# Editing a minibinder against an OsmC family protein

The target is an OsmC family protein from Pseudomonadota, or possibly one domain of it: MQYRTGLSPYELVSAGLAACTVMTMRLYANRKGFPLERASTTVQHEKVPDMMPPDRFTRTIVLDGPLSDDQRARILAIADRCPVDLSLIRGSDVQTELLSASQAADPARLA

The starting binder has 67 residues: GLEVRLTLRYPLDEEGMRRVFLRVLAAAAPAAASSSAKSITVDARFKTVKDENGKEIDEITFVIRFN

Structure prediction before any mutation:
Amino acid sequence: MQYRTGLSPYELVSAGLAACTVMTMRLYANRKGFPLERASTTVQHEKVPDMMPPDRFTRTIVLDGPLSDDQRARILAIADRCPVDLSLIRGSDVQTELLSASQAADPARLA
Amino acid sequence: GLEVRLTLRYPLDEEGMRRVFLRVLAAAAPAAASSSAKSITVDARFKTVKDENGKEIDEITFVIRFN
């Protein structure tokens, strides 16, 4: 058995999604006055052999507090509105520029 | 797995969320070097406290688990 050490970039994305999810749910609950006391989000990434793109992020959520079933459902629904979730689902515009050493040192470009 | 615990106080607005996110990532980076993980848990407990001026702010205790 081969053991990996350290996180891949996908685990850093997973941490970002988990944090974004927790904070988005908290902001919503706070705005609505819903008594959310704890939120826990677990995110796992895996490569799926027959899928394109092959990346699957699975998100598991726990909500604690004196919440009604309706409040729980509404908080859970807002998880899909987290900006990182939307970016993963929709994709993003990634623009790449290669700079020379002299271009990188130019204050006008750094601004 | 490895656990990292931190407690933060920030307003719940866009700037506060950015600061929380940066602190979560900063906490995760050292743990990333020392563990192998397939999933990441961010577990947050929330408490409303007052700052020195009486303004309500969130106190958030995070436990970050690398599973």

The site combines a target helix, bearing A15, A19, M23 and R26, with a neighboring strand and a loop containing G6 and L7. The binder's second strand pairs with that strand, while its helix and third strand cover the target helix.

All structures here are predicted, and every effect on binding comes from a model's scoring of the interface, not from measurement. Each trial edits the best design so far, called the baseline.

## 1. Positions 28, 37 and 45

What comes of A to V at position 28, A to S at position 37 and R to P at position 45? Both alanines graze target L7, and the arginine lies against target R38.

The variant ranks far worse, and cannot be placed reliably on the target. Proline may distort the pairing strand, though it is not tested alone.

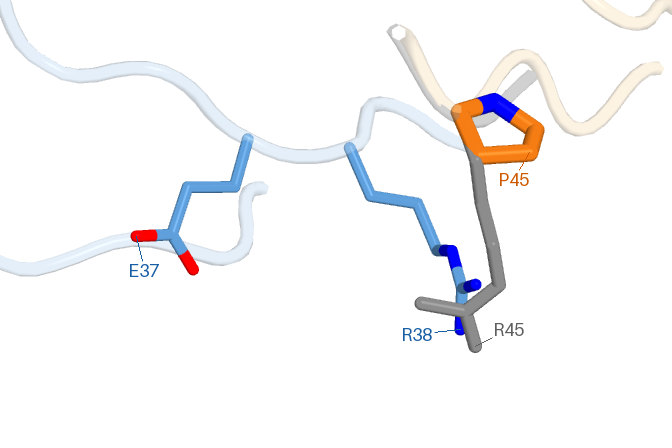
R to P at position 45, with the old side chain gray, the new one orange, and target E37 and R38 blue. Throughout, dashed lines are the polar contacts of just the one model drawn; a bond that most other predictions lack is treated as absent in the text.

## 2. Position 44

Binder A44 forms a backbone hydrogen bond with target A39. Does A to Q at position 44 matter?

The ranking is about level, and the baseline stays. Glutamine reaches target V22 and hydrogen-bonds to target R26, but binder L12 and V20 lose contacts, perhaps offsetting the gains.

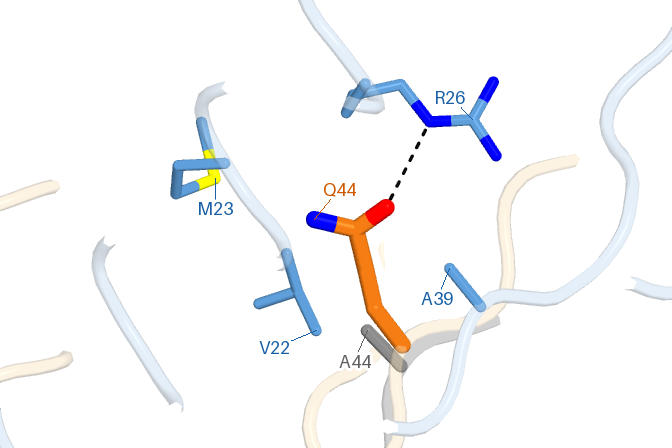
A to Q at position 44, with target V22, R26 and A39.

## 3. Position 60

How does I to Q at position 60 fare, where isoleucine rests on target M23?

It scores about the same and is not kept. Glutamine makes no lasting contact, suggesting that this piece of packing is dispensable.

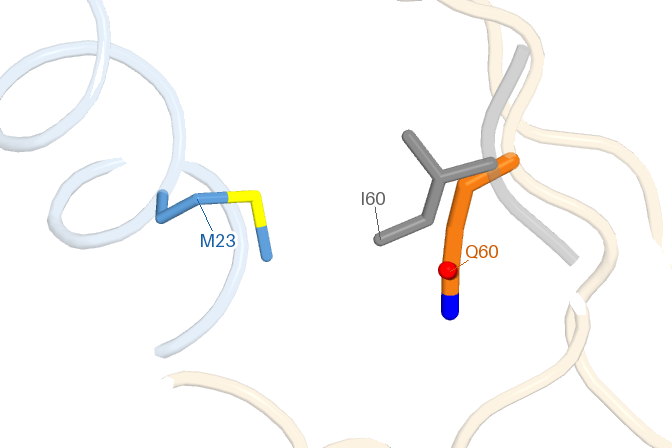
I to Q at position 60, with target M23.

## 4. Positions 20, 36 and 58

Binder V20 touches target M23, binder S36 skims the target loop, and binder D58 forms a salt bridge with target R26. What follows from V to A at position 20, S to G at position 36 and D to K at position 58?

The result is inferior by the score. Alanine still meets target M23, but the salt bridge and some loop contacts vanish. Placing a positive lysine near arginine is one plausible cost.

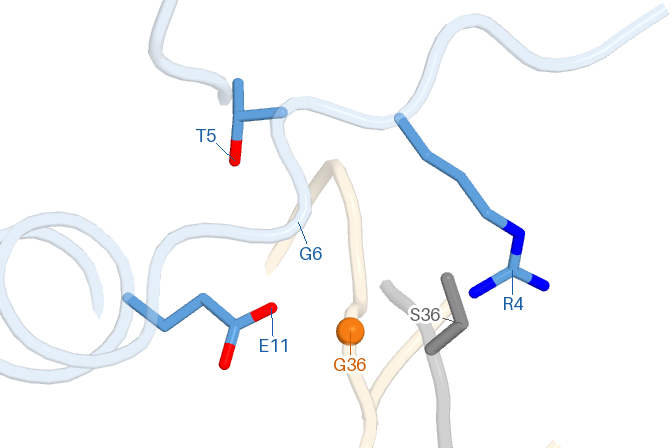
S to G at position 36, with target R4, G6 and E11.

## 5. Position 17

In the binder helix, M17 leans on target M23. What does M to A at position 17 do?

The design ranks better and becomes the baseline. Alanine touches target M23 and L27, while binder L25 gains contact with target A15. A smaller side chain may let the helices settle together.

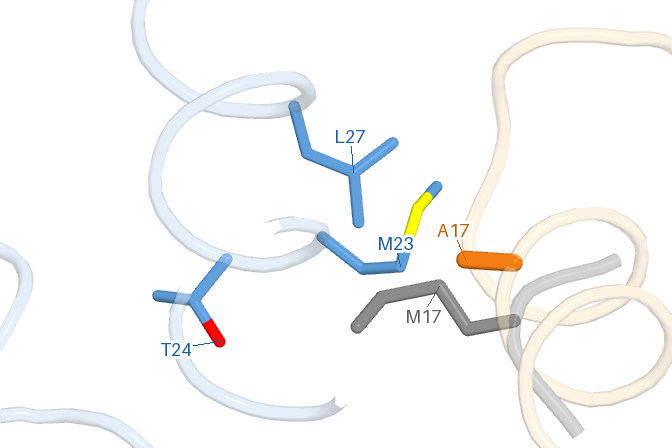
M to A at position 17, with target M23 and L27.

## 6. Positions 13, 20 and 28

What about D to N at position 13, V to A at position 20 and A to V at position 28? The aspartate grazes target L27, the valine meets target M23, and the alanine now has no stable partner.

This combination is superior by the score, and all three edits carry forward. Positions 13 and 20 keep their contacts, while the new valine reaches target A15. Added hydrophobic packing may help, but no edit can claim the credit alone.

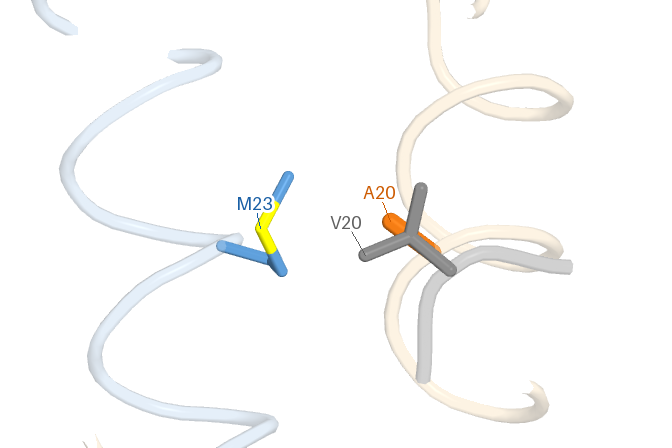
V to A at position 20, with target M23.

## 7. Positions 12, 38 and 46

Binder L12 touches target N30, binder K38 brushes the target strand, and binder F46 nestles against target R26 and L36 through A39. How do L to N at position 12, K to Y at position 38 and F to L at position 46 fare?

They rank far worse, leaving no dependable model of the complex. Losing the aromatic ring could matter, but there are no contacts to interpret.

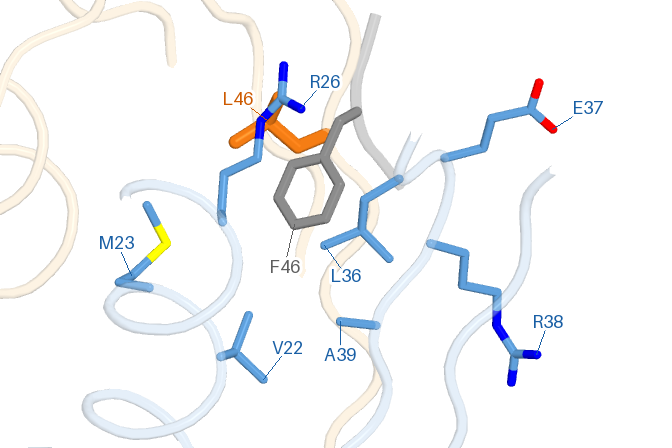
F to L at position 46, overlaid on the baseline's pose, with target R26, L36 and A39.

## 8. Positions 21, 37 and 46

What happens with F to M at position 21, A to K at position 37 and F to S at position 46? Binder F21 covers target G16, A19 and C20, binder A37 grazes target L7 and E11, and binder F46 spans target helix and strand.

The score is far inferior. Methionine shifts toward target M23, and lysine finds no partner. Serine hydrogen-bonds to target R26, but the ring's packing and the salt bridge from binder D58 are lost. Both variants lacking binder F46 fare badly, hinting that it is an anchor.

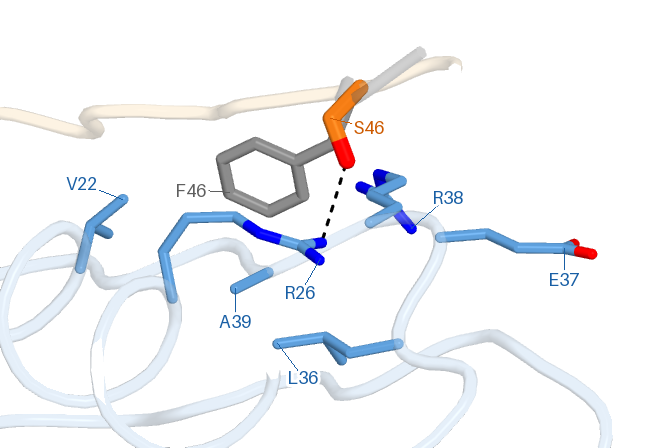
F to S at position 46, with target R26, L36 and E37.

## 9. Position 58

Binder D58 pairs with the positive charge of target R26. What does D to W at position 58 bring?

It ranks worse. Tryptophan spreads over target R26, L27 and N30, but this apparently cannot repay the lost salt bridge and lost backbone bonds to target L7.

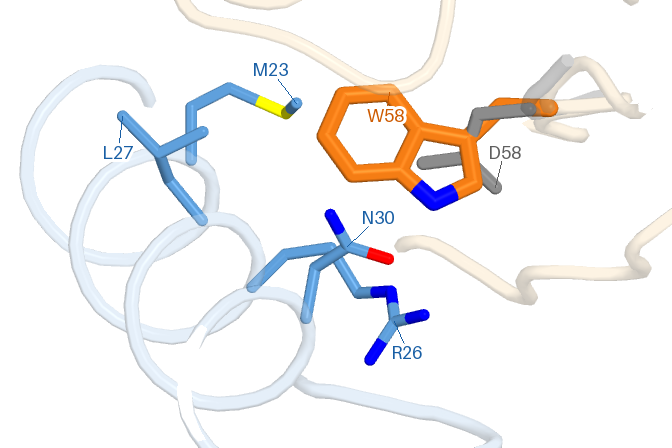
D to W at position 58, with target R26, L27 and N30.

## 10. Positions 12, 37 and 45

How do L to A at position 12, A to S at position 37 and R to Y at position 45 combine? The old residues respectively touch target N30, graze target L7 and E11, and adjoin target R38.

Together they prove inferior by the score. Serine hydrogen-bonds to target E11 and tyrosine rests on target R38, but contact with target N30 and L7 thins, possibly outweighing the new bonds.

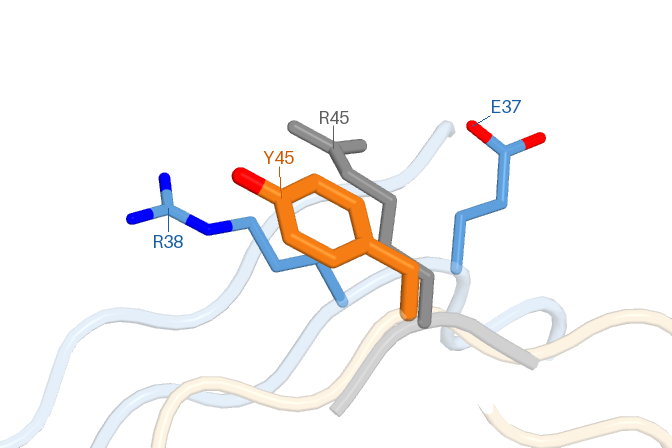
R to Y at position 45, with target E37 and R38.

## 11. Positions 35, 37 and 44

Binder S35 makes backbone bonds to target G6 and L7, as binder A44 does to target A39, while binder A37 skims target E11. What results from S to D at position 35, A to I at position 37 and A to T at position 44?

This variant ranks far worse. Threonine keeps its backbone bond and isoleucine meets target E11, but aspartate switches to a salt bridge with target R4. The target loop bonds to different binder residues, suggesting an unfavorable shift in fit.

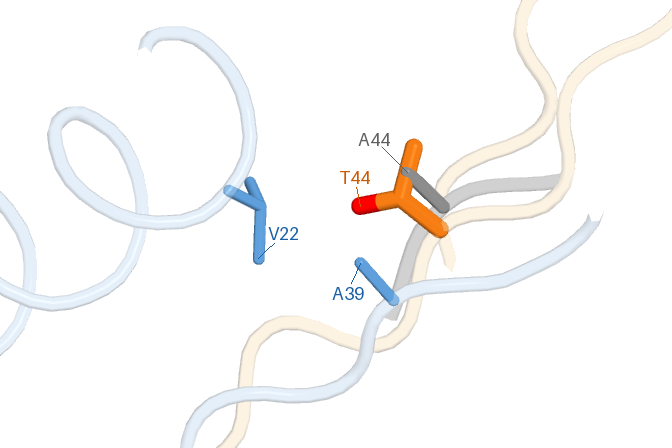
A to T at position 44, with target V22 and A39.

## 12. Position 25

What is the effect of L to F at position 25, where leucine sits on target A15?

The design ranks worse, although the ring touches both target A15 and G16. The contacts do not explain why, but the bulk may fit awkwardly between helices.

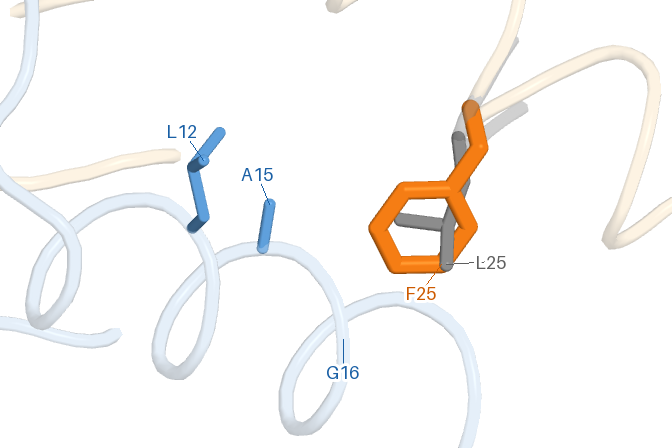
L to F at position 25, with target A15 and G16.

## 13. Position 45

Binder R45 lies against target R38, another positive residue. How does R to Y at position 45 do alone?

By the score, it is inferior. Tyrosine removes the like-charge pairing, keeps the packing and hydrogen-bonds to target R38, so the contacts leave this result unexplained.

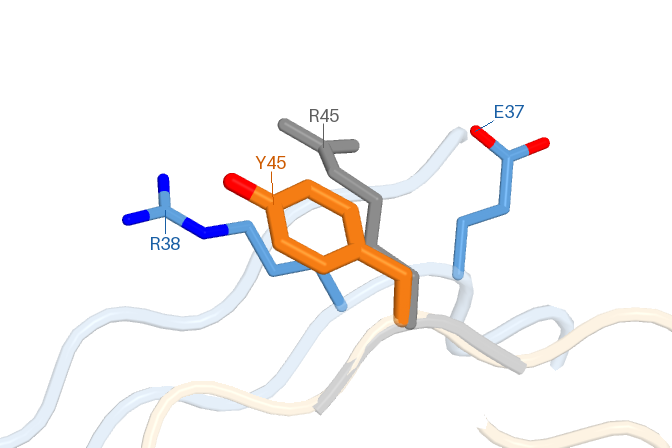
R to Y at position 45, with target E37 and R38.

## 14. Position 62

Binder F62 presses on target M23. Does adding a hydroxyl, through F to Y at position 62, change anything?

The variant ranks far worse. Tyrosine scarcely reaches target M23, and binder A20, V24 and L25 lose their packing. The polar group probably disturbs a snug hydrophobic cluster.

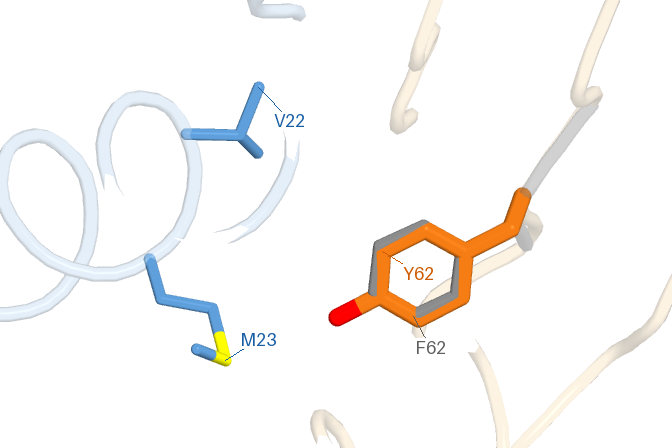
F to Y at position 62, with target V22 and M23.

## 15. Positions 17, 37 and 58

What of A to M at position 17, A to S at position 37 and D to E at position 58? The old residues respectively contact target M23, brush target L7 and E11, and pair with target R26.

The set is far inferior by the score. Glutamate keeps the salt bridge, serine bonds to target E11, and methionine reaches target M23, R26 and L27, yet binder L12, A20 and F21 lose contacts. Methionine may prop the helices apart, consistent with trial 5.

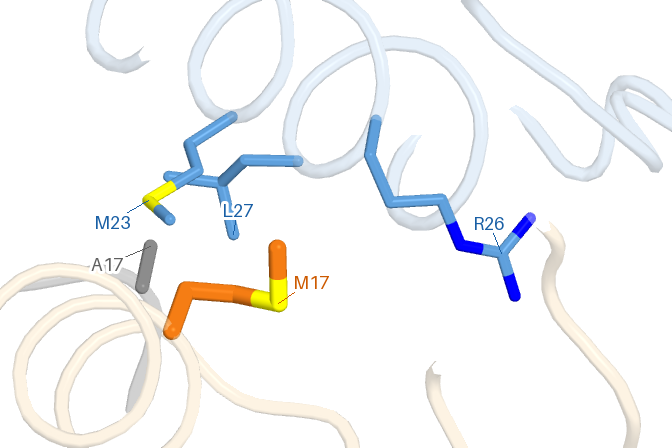
A to M at position 17, with target M23, R26 and L27.

## 16. Position 58

How does D to P at position 58 fare, replacing the salt-bridge partner of target R26?

It ranks worse. Proline has no persistent target contact, so the missing charge pair is a likely cause, perhaps along with strain in the strand.

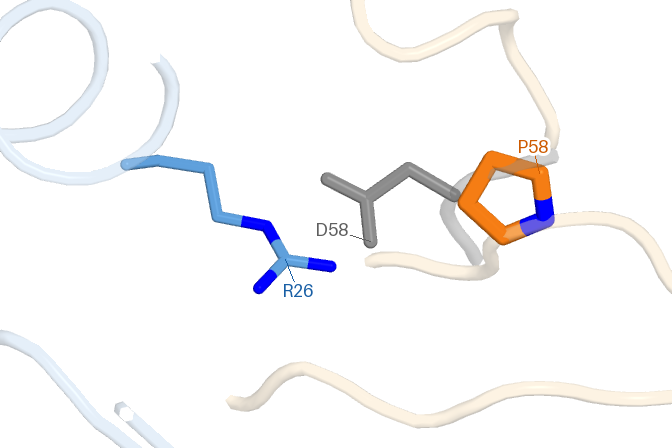
D to P at position 58, with target R26.

## 17. Position 30

Binder P30 lies in the helix without regularly touching the target. Does P to A at position 30 make a difference?

It ranks better and is kept. Alanine makes no lasting contact either, so the benefit may be indirect: unlike proline, it can donate a backbone hydrogen bond to steady the helix.

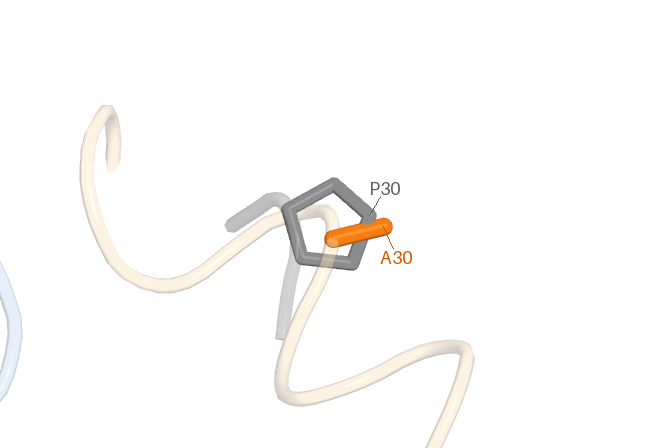
P to A at position 30, with no target residue near enough to draw.

## What this target wants

The best design, from trial 17, ranks far better than the start and has a confidently predicted interface. It carries N13, A17, A20, V28 and A30: GLEVRLTLRYPLNEEGARRAFLRVLAAVAAAAASSSAKSITVDARFKTVKDENGKEIDEITFVIRFN

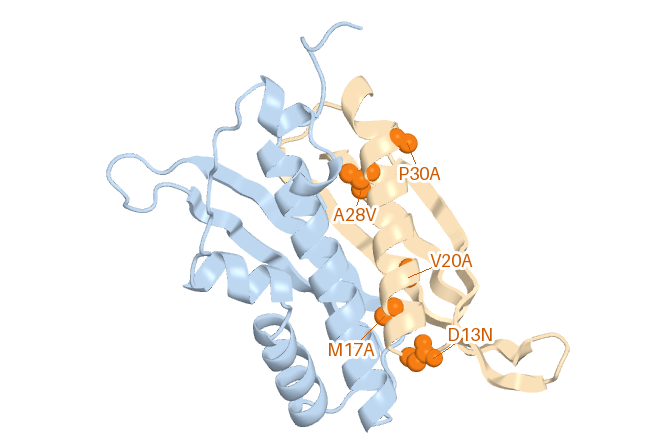
The final complex, with the target pale blue, the binder pale orange and side chains changed from the start as orange spheres.

The predictions favor a binder strand, positions 40 to 46, paired along the target strand, with aromatic F46 as a likely anchor. Binder A32 and S35 hold the target loop through backbone bonds, and aspartate at binder position 58 suits target R26.

Against the target helix, they favor closely fitted nonpolar side chains on the binder: small alanine at 17, leucine at 25 and phenylalanine at 62, accompanied by A20, F21 and V28. Binder position 30 prefers alanine to proline, while 44 and 60 tolerate glutamine.

They disfavor extra bulk at binder positions 17 and 25, tyrosine at 45 or 62, loss of the negative charge at 58, and probably proline in the strands. Additional contacts alone do not ensure stronger predicted binding.